The target is a TIR domain-containing protein from Bacteroidaceae: MNIFVSYTTKDSEVTLHRLNEISIKLRQIGYVYIDIIHNNSQDKQKRVFEELDNSDVIILIISNNVYNSKWVIKEIERAYKQFTPIVPFTINEIINSKTETLYIKIHSLSEKYKQINHVLSIE

The starting minibinder: MSDEELEKFLDSFEDPDDRAMAKIAMYFLKARFKERGDPNWPEKILKLLKKLKKVFKEEAKKKKK

This is the structural model for those sequences.
């Protein structure tokens, strides 16, 4: 399972250290892409969209300013256009959950995303 | 209607997961309607969020543990 992590560093709680902890936890479930950790390419925007397009699920890190990031909004738009599930988690939900619980919740929210995407595609 | 009224409507989703998923959908819709230049986007988003709330309520009746 390819996991893309969407986040904003506009919130002080979303640090490289915390994102590394998230990566370690999620690697128990699948392959993880987090831009600040994994993107050393020359064309960073192209790399981000390639990794998003190859992802099975996008985990959106919920923080106070996450929806104030134009970059995050672009990722949400692309996810809905491609029917890639995008599902919300706080940092603590990822780090403090058991692996089995986290895996089950990711799949449950992905099913709910499919319902939402169907409703919105009619418009 | 205002962004604050849309945010307050999200509070009517009882399940925290439903509320968070609806919020992502709301921001997708804001971006789409901004691209289209639709002056009625707040009312249109509210209509869609009301539809989502109904769908989530119906799914909760069918959901297995």
């Amino acid at each position: 399972m390819n996991i893309f992590v969407s986040y904003t560093t506009k919130d002080s709680e979303v640090t490289l250290h915390r994102l590394n902890e998230i990566s370690i936890k999620l690697r128990q479930i699948g392959y993880v892409y987090i831009d600040i950790i994994h993107n050393n390419s020359q064309d960073k925007q192209k790399r981000v969209f390639e990794e998003l397009d190859n992802s099975d699920v996008i985990i959106l890190i919920i923080s106070n300013n996450v929806y104030n990031s134009k970059w995050v909004i672009k990722e949400i738009e692309r996810a809905y256009k491609q029917f890639t599930p995008i599902v919300p988690f706080t940092i603590n939900e990822i780090i403090n959950s058991k692996t089995e619980t986290l895996y089950i919740k990711i799949h449950s929210l992905s099913e709910k995303y499919k319902q939402i995407n169907h409703v919105l595609s009619i418009e | 209607m205002s962004d604050e009224e849309l945010e307050k409507f999200l509070d009517s989703f009882e399940d925290p997961d439903d509320r968070a998923m609806a919020k992502i959908a709301m921001y997708f819709l804001k971006a789409r309607f901004k691209e289209r230049g639709d002056p009625n986007w707040p009312e249109k988003i509210l209509k869609l969020l009301k539809k989502l709330k109904k769908v989530f309520k119906e799914e909760a009746k069918k959901k297995k543990k």

Every structure and every change in binding described here is predicted, not measured.

Q: The binder's M21, in helix 2, nestles among the target's V87, P88, L109, K112, Y113 and I116. In binder helix 3, L48 meets target L120 and E123, while K64 has no lasting contact. Will the target be bound less tightly after M21S+L48K+K64A?

A: Yes, less tightly, the prediction says, so the starting design remains the current lead. The new K48 hydrogen-bonds to the target backbone at V119 and S121, but S21 only grazes target K112 and I116. Serine probably leaves a largely hydrophobic pocket underfilled.

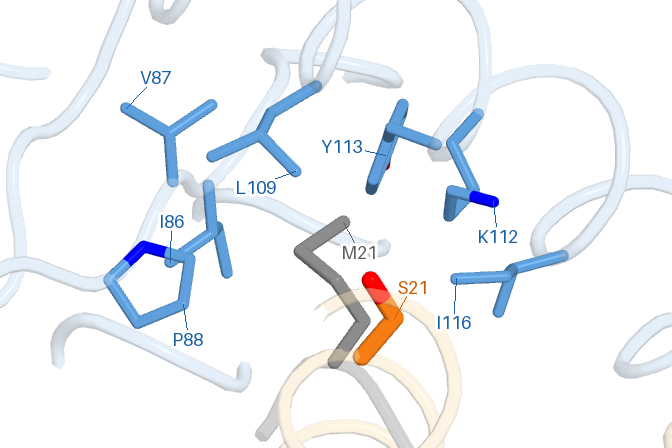
M21S, with the old side chain gray, the new one orange and target residues, including P88, L109 and Y113, blue. Only one of the repeated predictions is pictured each time, with dashes for its possible hydrogen bonds; a bond that most other predictions lack is treated as absent in the text.

Q: Binder R32, in helix 2, brushes target E77, L120 and E123. In helix 3, L52 rests on target I116 and V119, and E59 hydrogen-bonds to target Q115. What does R32W+L52Y+E59N do to the binder's affinity?

A: It lowers the predicted affinity. W32 lies against target K81, I122 and E123, Y52 meets target I116 and L120, and N59 keeps the hydrogen bond. However, binder M21 loses target V87 and L109, so the bulkier rings may shift how the helices sit.

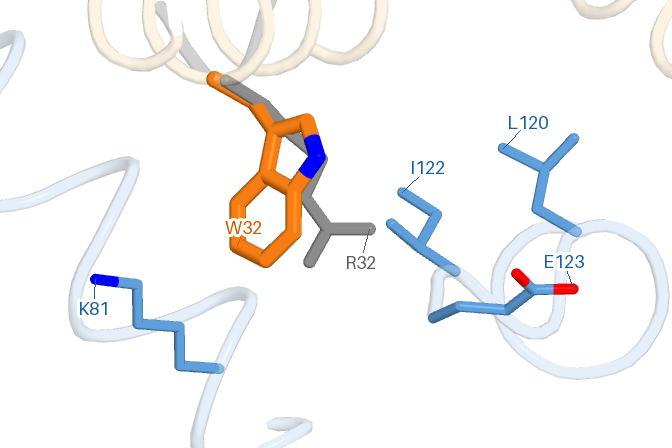
R32W beside target K81, L120, I122 and E123.

Q: In binder helix 2, D18 forms a salt bridge with target K112, M21 fills its pocket, and K23 leans on target Y67. K63, in helix 3, skims target S108. Does D18L+M21Y+K23V+K63R improve binding, or is it a liability?

A: It's predicted to be a serious liability. This candidate cannot be placed reliably on the target, so its contacts are unknown. Losing the salt bridge and forcing a rigid ring into the methionine pocket are both plausible causes.

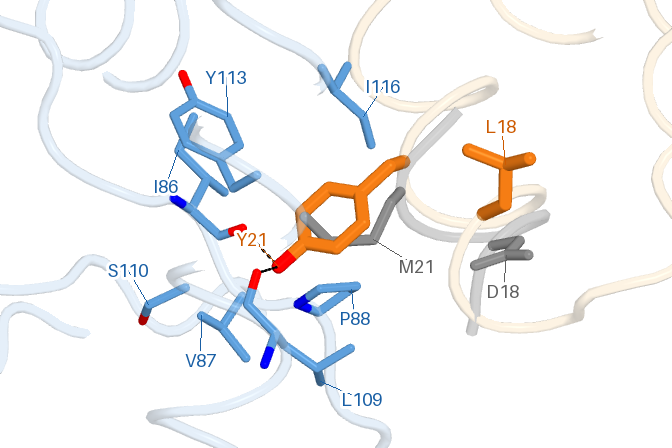
M21Y+D18L with target residues including P88, L109 and Y113.

Q: The binder's K23 touches target Y67, its L29 in helix 2 touches target L120, and its E59 bonds to target Q115. Verdict on K23R+L29E+E59T?

A: Strongly detrimental to predicted binding. T59 keeps the bond, but R23 lets go of target Y67, and E29 sets a charge against the target's nonpolar L120. Binder M21, I24 and Y27 also lose hydrophobic contacts, suggesting that helix 2 fits less well.

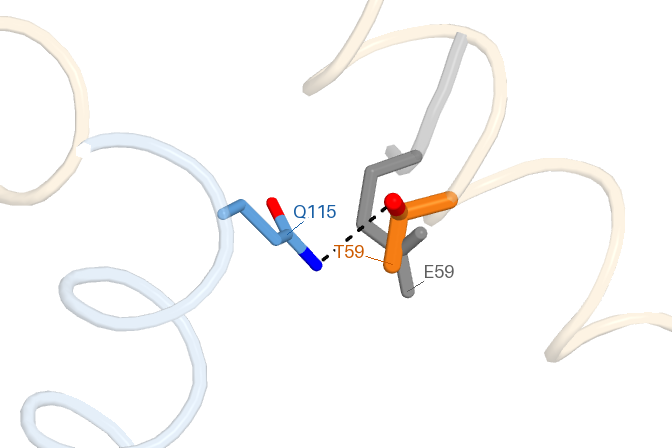
E59T next to target Q115.

Q: Binder K23 rests on target Y67. Along helix 3, K51 meets target V119, L52 meets target I116 and V119, and E59 bonds to target Q115. Will the target be bound less tightly after K23E+K51E+L52I+E59M?

A: No, it is predicted to be bound more tightly, and this candidate becomes the current lead. E23 and I52 keep their predecessors' partners, while E51 only brushes target V119. M59 gives up the hydrogen bond and lies along target K112 and Q115. Methionine may suit the carbon stems of those polar residues, though no single mutation can be credited.

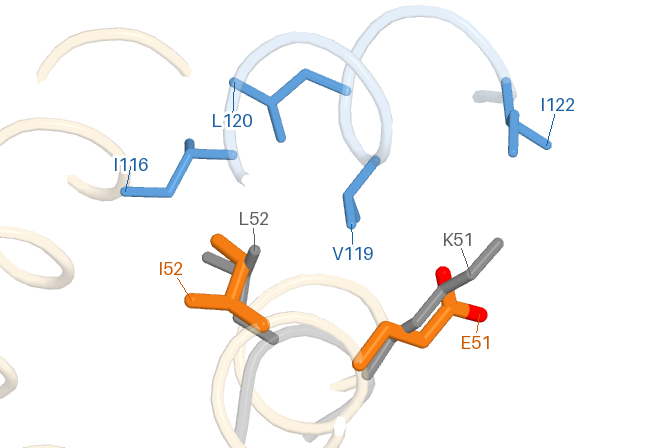
L52I+K51E near target I116, V119 and L120.

Q: Binder F28, in helix 2, sits against target E77, Y80 and L120. In helix 3, L48 touches target L120, and F56 covers target K112 and I116. What does F28Y+L48K+F56Y do to affinity?

A: It raises the computed affinity, and all three mutations join the current lead. Y28 adds a contact with target I76. Y56 hydrogen-bonds to the target backbone at K112, and K48 does so at V119 and S121. The tyrosines plausibly help by preserving ring packing while adding reach or a hydrogen bond. L48K also appears in the first, losing candidate, so its own contribution is uncertain.

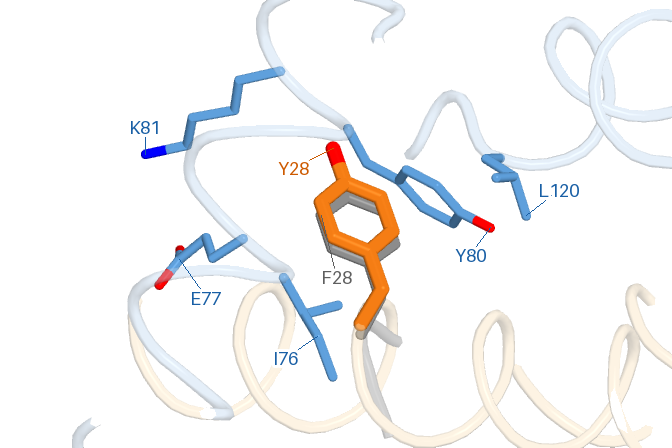
F28Y among target I76, E77, Y80 and L120.

Q: In the current lead, M21 contacts target P88, L109, K112 and Y113, E23 contacts target Y67, and M59 contacts target K112 and Q115. Does M21G+E23R+M59A improve binding, or is it a liability?

A: It's a predicted liability. R23 still reaches target Y67, but G21 and A59 make only glancing contacts, and binder A20 comes off target P88. Stripping away both methionines probably costs packing, and glycine may also loosen the helix.

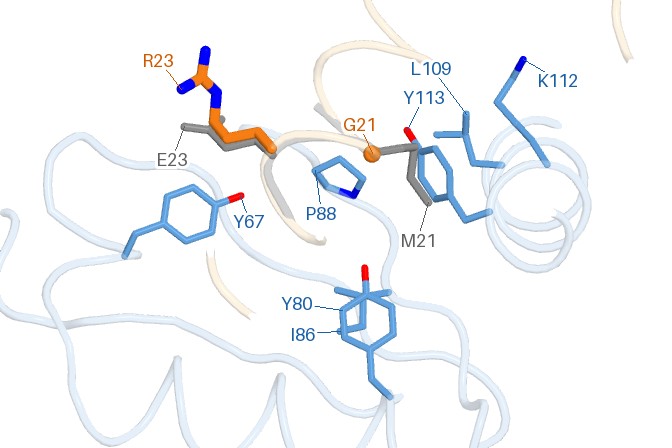
M21G+E23R with target residues including Y67, P88 and Y113.

Q: Binder Y27, in helix 2, lies on target Y67 and I73. D11, in helix 1, has no stable partner, and K63 skims target S108. Verdict on D11E+Y27H+K63A?

A: Neutral for predicted binding, so the current lead stands. H27 keeps the same neighbors, suggesting that a smaller ring can serve here. Neither E11 nor A63 engages the target.

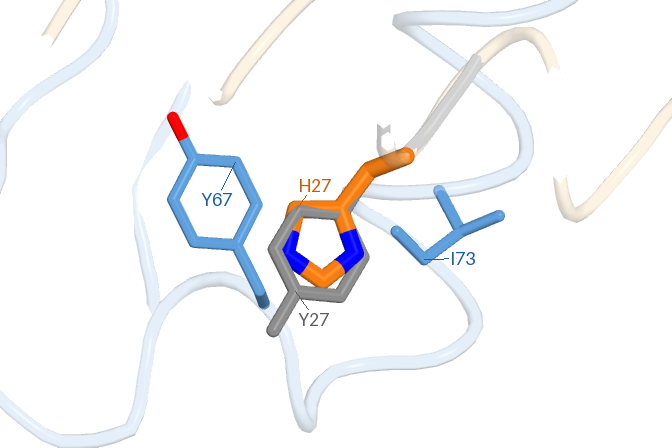
Y27H beside target Y67 and I73.

Q: Along binder helix 2, E23 touches target Y67, A31 grazes target I73 and E77, and R32 lies against target E77, I122 and the similarly charged K81. Will the target be bound less tightly after E23L+A31L+R32Q?

A: Yes, weaker binding is expected. L23 keeps target Y67, L31 settles onto target I73 and E77, and Q32 hydrogen-bonds to that same glutamate. These contacts don't explain the decline, although binder E35 does lose its salt bridge to target K81.

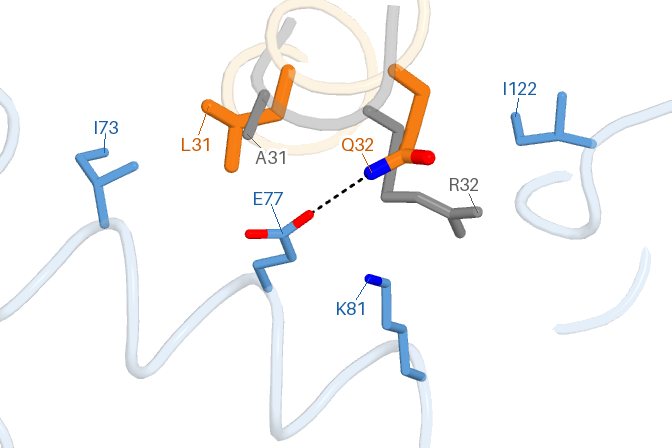
R32Q+A31L near target I73, E77, K81 and I122.

Q: Also in helix 2, binder A20 sits on target P88, I24 tucks among target L60, Y80, I86 and P88, and Y27 spans target Y67 and I73. What does A20L+I24S+Y27M do to affinity?

A: It sharply lowers the modelled affinity. L20 additionally reaches target I62, but M27 loses target I73, and S24 is left with a hydrogen bond to target Y80. Serine is probably too short to cover the hydrophobic patch beneath it.

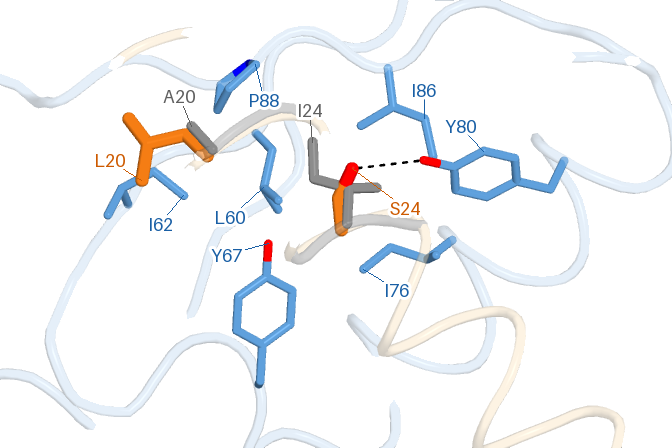
I24S+A20L with target residues including L60, I62, Y80 and P88.

Q: Binder A20 and M21 share target P88, with M21 extending into its pocket, while K48 bonds to the target backbone at V119 and S121. Does A20G+M21A+K48D improve binding, or is it a liability?

A: It's a liability in the prediction. D48 finds hydrogen bonds to target S121, but G20 and A21 scarcely reach the surface. As with serine and glycine at binder position 21, an underfilled pocket is a likely cost.

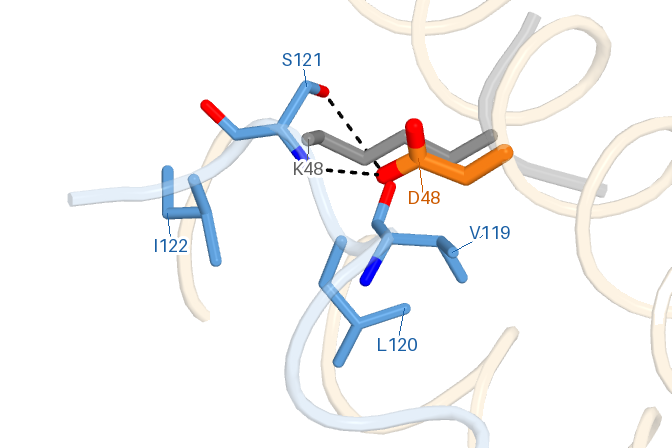
K48D beside target V119, L120, S121 and I122.

Q: Binder A25, in helix 2, lightly touches target Y80, I116 and L120. In helix 3, K48 bonds to the target backbone, E51 meets target V119, and V55 rests on target Q115 and I116. Verdict on A25N+K48R+E51D+V55G?

A: Detrimental to computed binding. N25 hydrogen-bonds to target Y80, N117 and S121, and both R48 and D51 shift to target L120. G55 hardly reaches target I116. The new polar contacts may not repay the cost of shedding water and losing valine's packing.

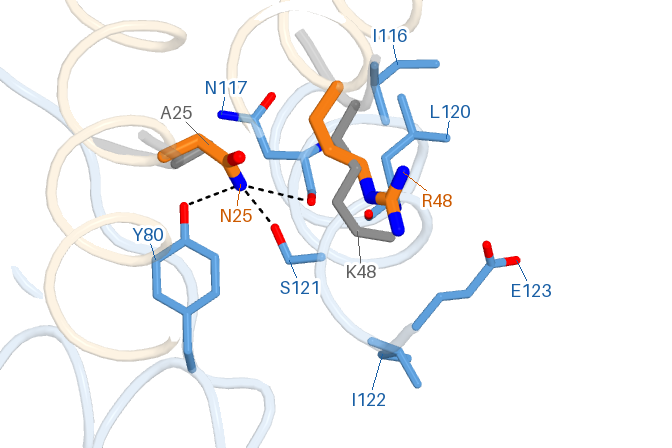
K48R+A25N with target residues including Y80, N117, L120 and S121.

Q: In binder helix 2, E23, L29 and R36 lean on target Y67, L120 and I122, respectively. Will the target be bound less tightly after E23Q+L29Q+R36M?

A: Yes, less tightly, as modelled. Q23 and M36 keep those partners, while Q29 trades packing for a hydrogen bond to the backbone of target L120. Binder Y28 also loses that leucine, and Y27 loses target I73, so thinner hydrophobic coverage may be responsible.

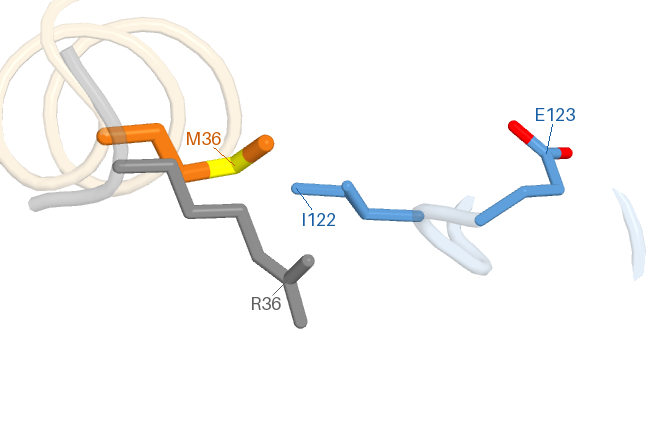
R36M next to target I122 and E123.

Q: Binder I24 covers the patch around target L60, and E35, further along helix 2, pairs with target K81 while lying near target E77. Binder K48 bonds to the target backbone, and M59 lies along target K112 and Q115. What does I24E+E35D+K48D+M59E do to affinity?

A: Nothing meaningful; predicted affinity holds steady, and the current lead is kept. E24 still contacts target L60, Y80 and I86, and hydrogen-bonds to that tyrosine. Its carbon stem may supply packing that serine cannot. D35 disengages, D48 rests on target L120, and E59 retains target Q115, so neither the old salt bridge nor the lysine's backbone bonds appear essential.

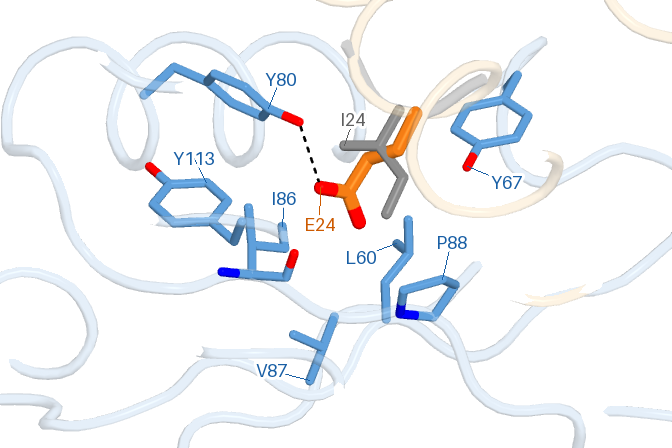
I24E among target residues including L60, Y80 and I86.

Q: Binder E23 touches target Y67, I24 contacts target L60, Y80, I86 and P88, and K48 bonds to target V119 and S121. Does E23K+I24V+K48L improve binding, or is it a liability?

A: It's expected to be a liability. K23 stays on target Y67, but the shorter V24 loses target Y80 and I86 while picking up I76. L48 touches target V119 without hydrogen bonding. Binder Y28 also loses target I76 and L120, hinting at a poorer fit along helix 2.

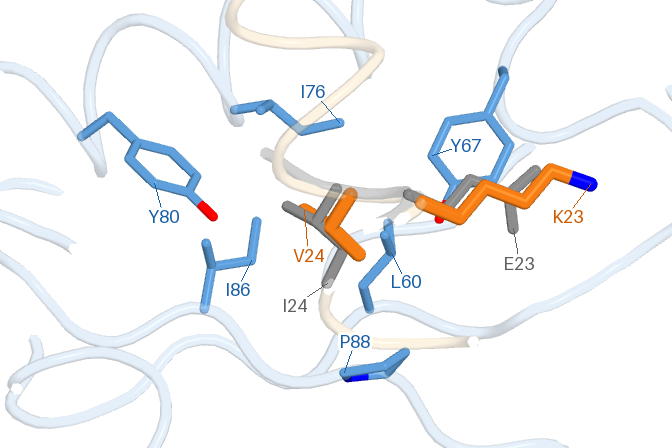
I24V+E23K near target L60, Y67, I76, Y80 and P88.

Q: Binder D18 pairs with target K112, E23 meets target Y67, Y28 fits among target I76, E77, Y80 and L120, and K48 bonds to the target backbone. Verdict on D18E+E23M+Y28W+K48L?

A: Highly detrimental, by prediction. E18 and M23 keep their partners, but W28 holds only target E77 and Y80, and L48 lacks the backbone bonds. Tryptophan may be too broad to sit as tyrosine does, though its effect isn't isolated.

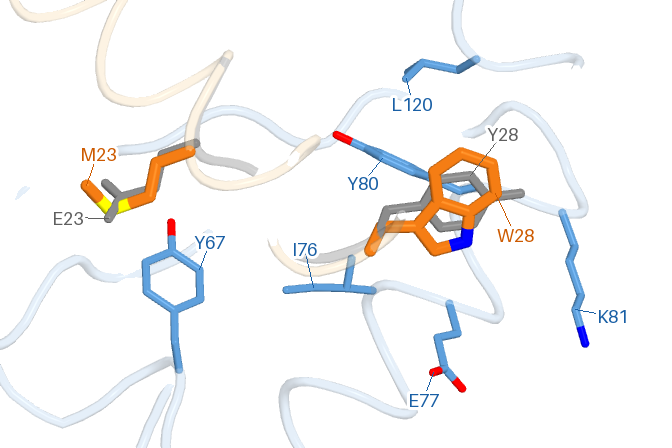
Y28W+E23M with target residues including Y67, E77, Y80 and L120.

Q: Binder D18 makes its salt bridge to target K112, A31 grazes target I73 and E77, and K48 bonds to target V119 and S121. Will the target be bound less tightly after D18A+A31R+K48T?

A: Yes, far less tightly in the prediction. A18 and T48 retain only faint contact. R31 bonds to the backbone of target Y67 but presses against the target's positive K70. Binder A20, E23 and I24 all lose contacts, suggesting that arginine's bulk and charge, together with the lost polar links, displace helix 2.

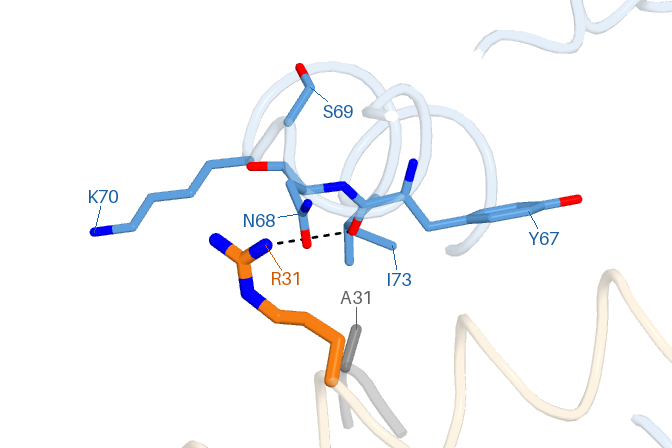
A31R near target Y67, K70 and I73, with the old binder overlaid on the new pose.

Q: Binder A20 sits on target P88, Y28 lies among target I76, E77, Y80 and L120, and E35 pairs with target K81. Binder Y56 covers target K112 and I116, bonding to the former's backbone. What does A20R+Y28P+E35D+Y56E do to affinity?

A: It lowers the expected affinity. R20 gains a salt bridge to target E93, but D35 loses its own and stays near the target's negative E77. P28 keeps only target Y80 and L120, and E56 drops the backbone bond. Removing both rings and putting proline in a helix probably outweigh the gain.

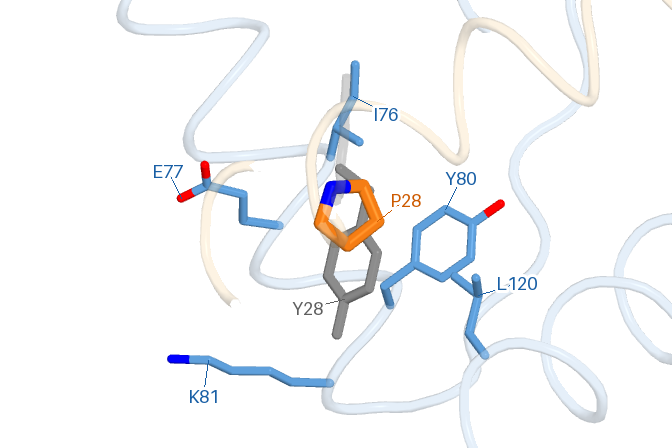
Y28P among target I76, E77, Y80 and L120.

Q: Which design comes out best?

A: The sixth candidate, which carries K23E+F28Y+L48K+K51E+L52I+F56Y+E59M. It is predicted to bind far better than the starting design, with a confidently modelled interface.

Its sequence: MSDEELEKFLDSFEDPDDRAMAEIAMYYLKARFKERGDPNWPEKILKKLKEIKKVYKEMAKKKKK

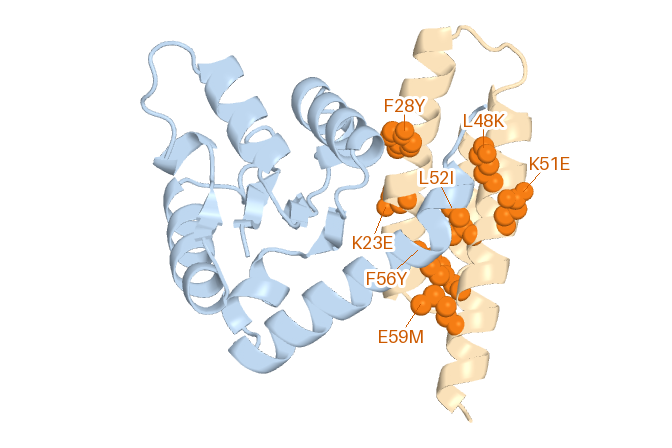
The final complex, with the target pale blue, the binder pale orange and side chains that differ from the start as orange spheres.

Q: What does this target want from a binder?

A: Because the mutations come in groups, preferences at single positions are inferences. On binder helix 2, the predictions favor a flexible, nonpolar M21 in the pocket formed by target P88, L109, K112 and Y113. Binder position 24 needs enough reach to meet target L60, Y80 and I86, which isoleucine provides and glutamate can apparently match. Tyrosine or histidine suits position 27, tyrosine suits 28, and leucine at 29 covers target L120. Binder D17 and D18 supply salt bridges to target K105 and K112, and E23 rests on target Y67.

On helix 3, the predictions favor I52, V55, Y56 and M59 as a mostly nonpolar face against target K112, Q115, I116 and V119. Binder Y56 and K48 add hydrogen bonds to the target backbone, although aspartate at 48 is tolerated in one combination.

They disfavor candidates that shrink binder M21 or make it aromatic, shorten I24, put tryptophan or proline at 28, make L29 polar, enlarge A20 or A31, or place glycine at the interface. A new hydrogen bond or salt bridge seldom appears to make up for lost packing.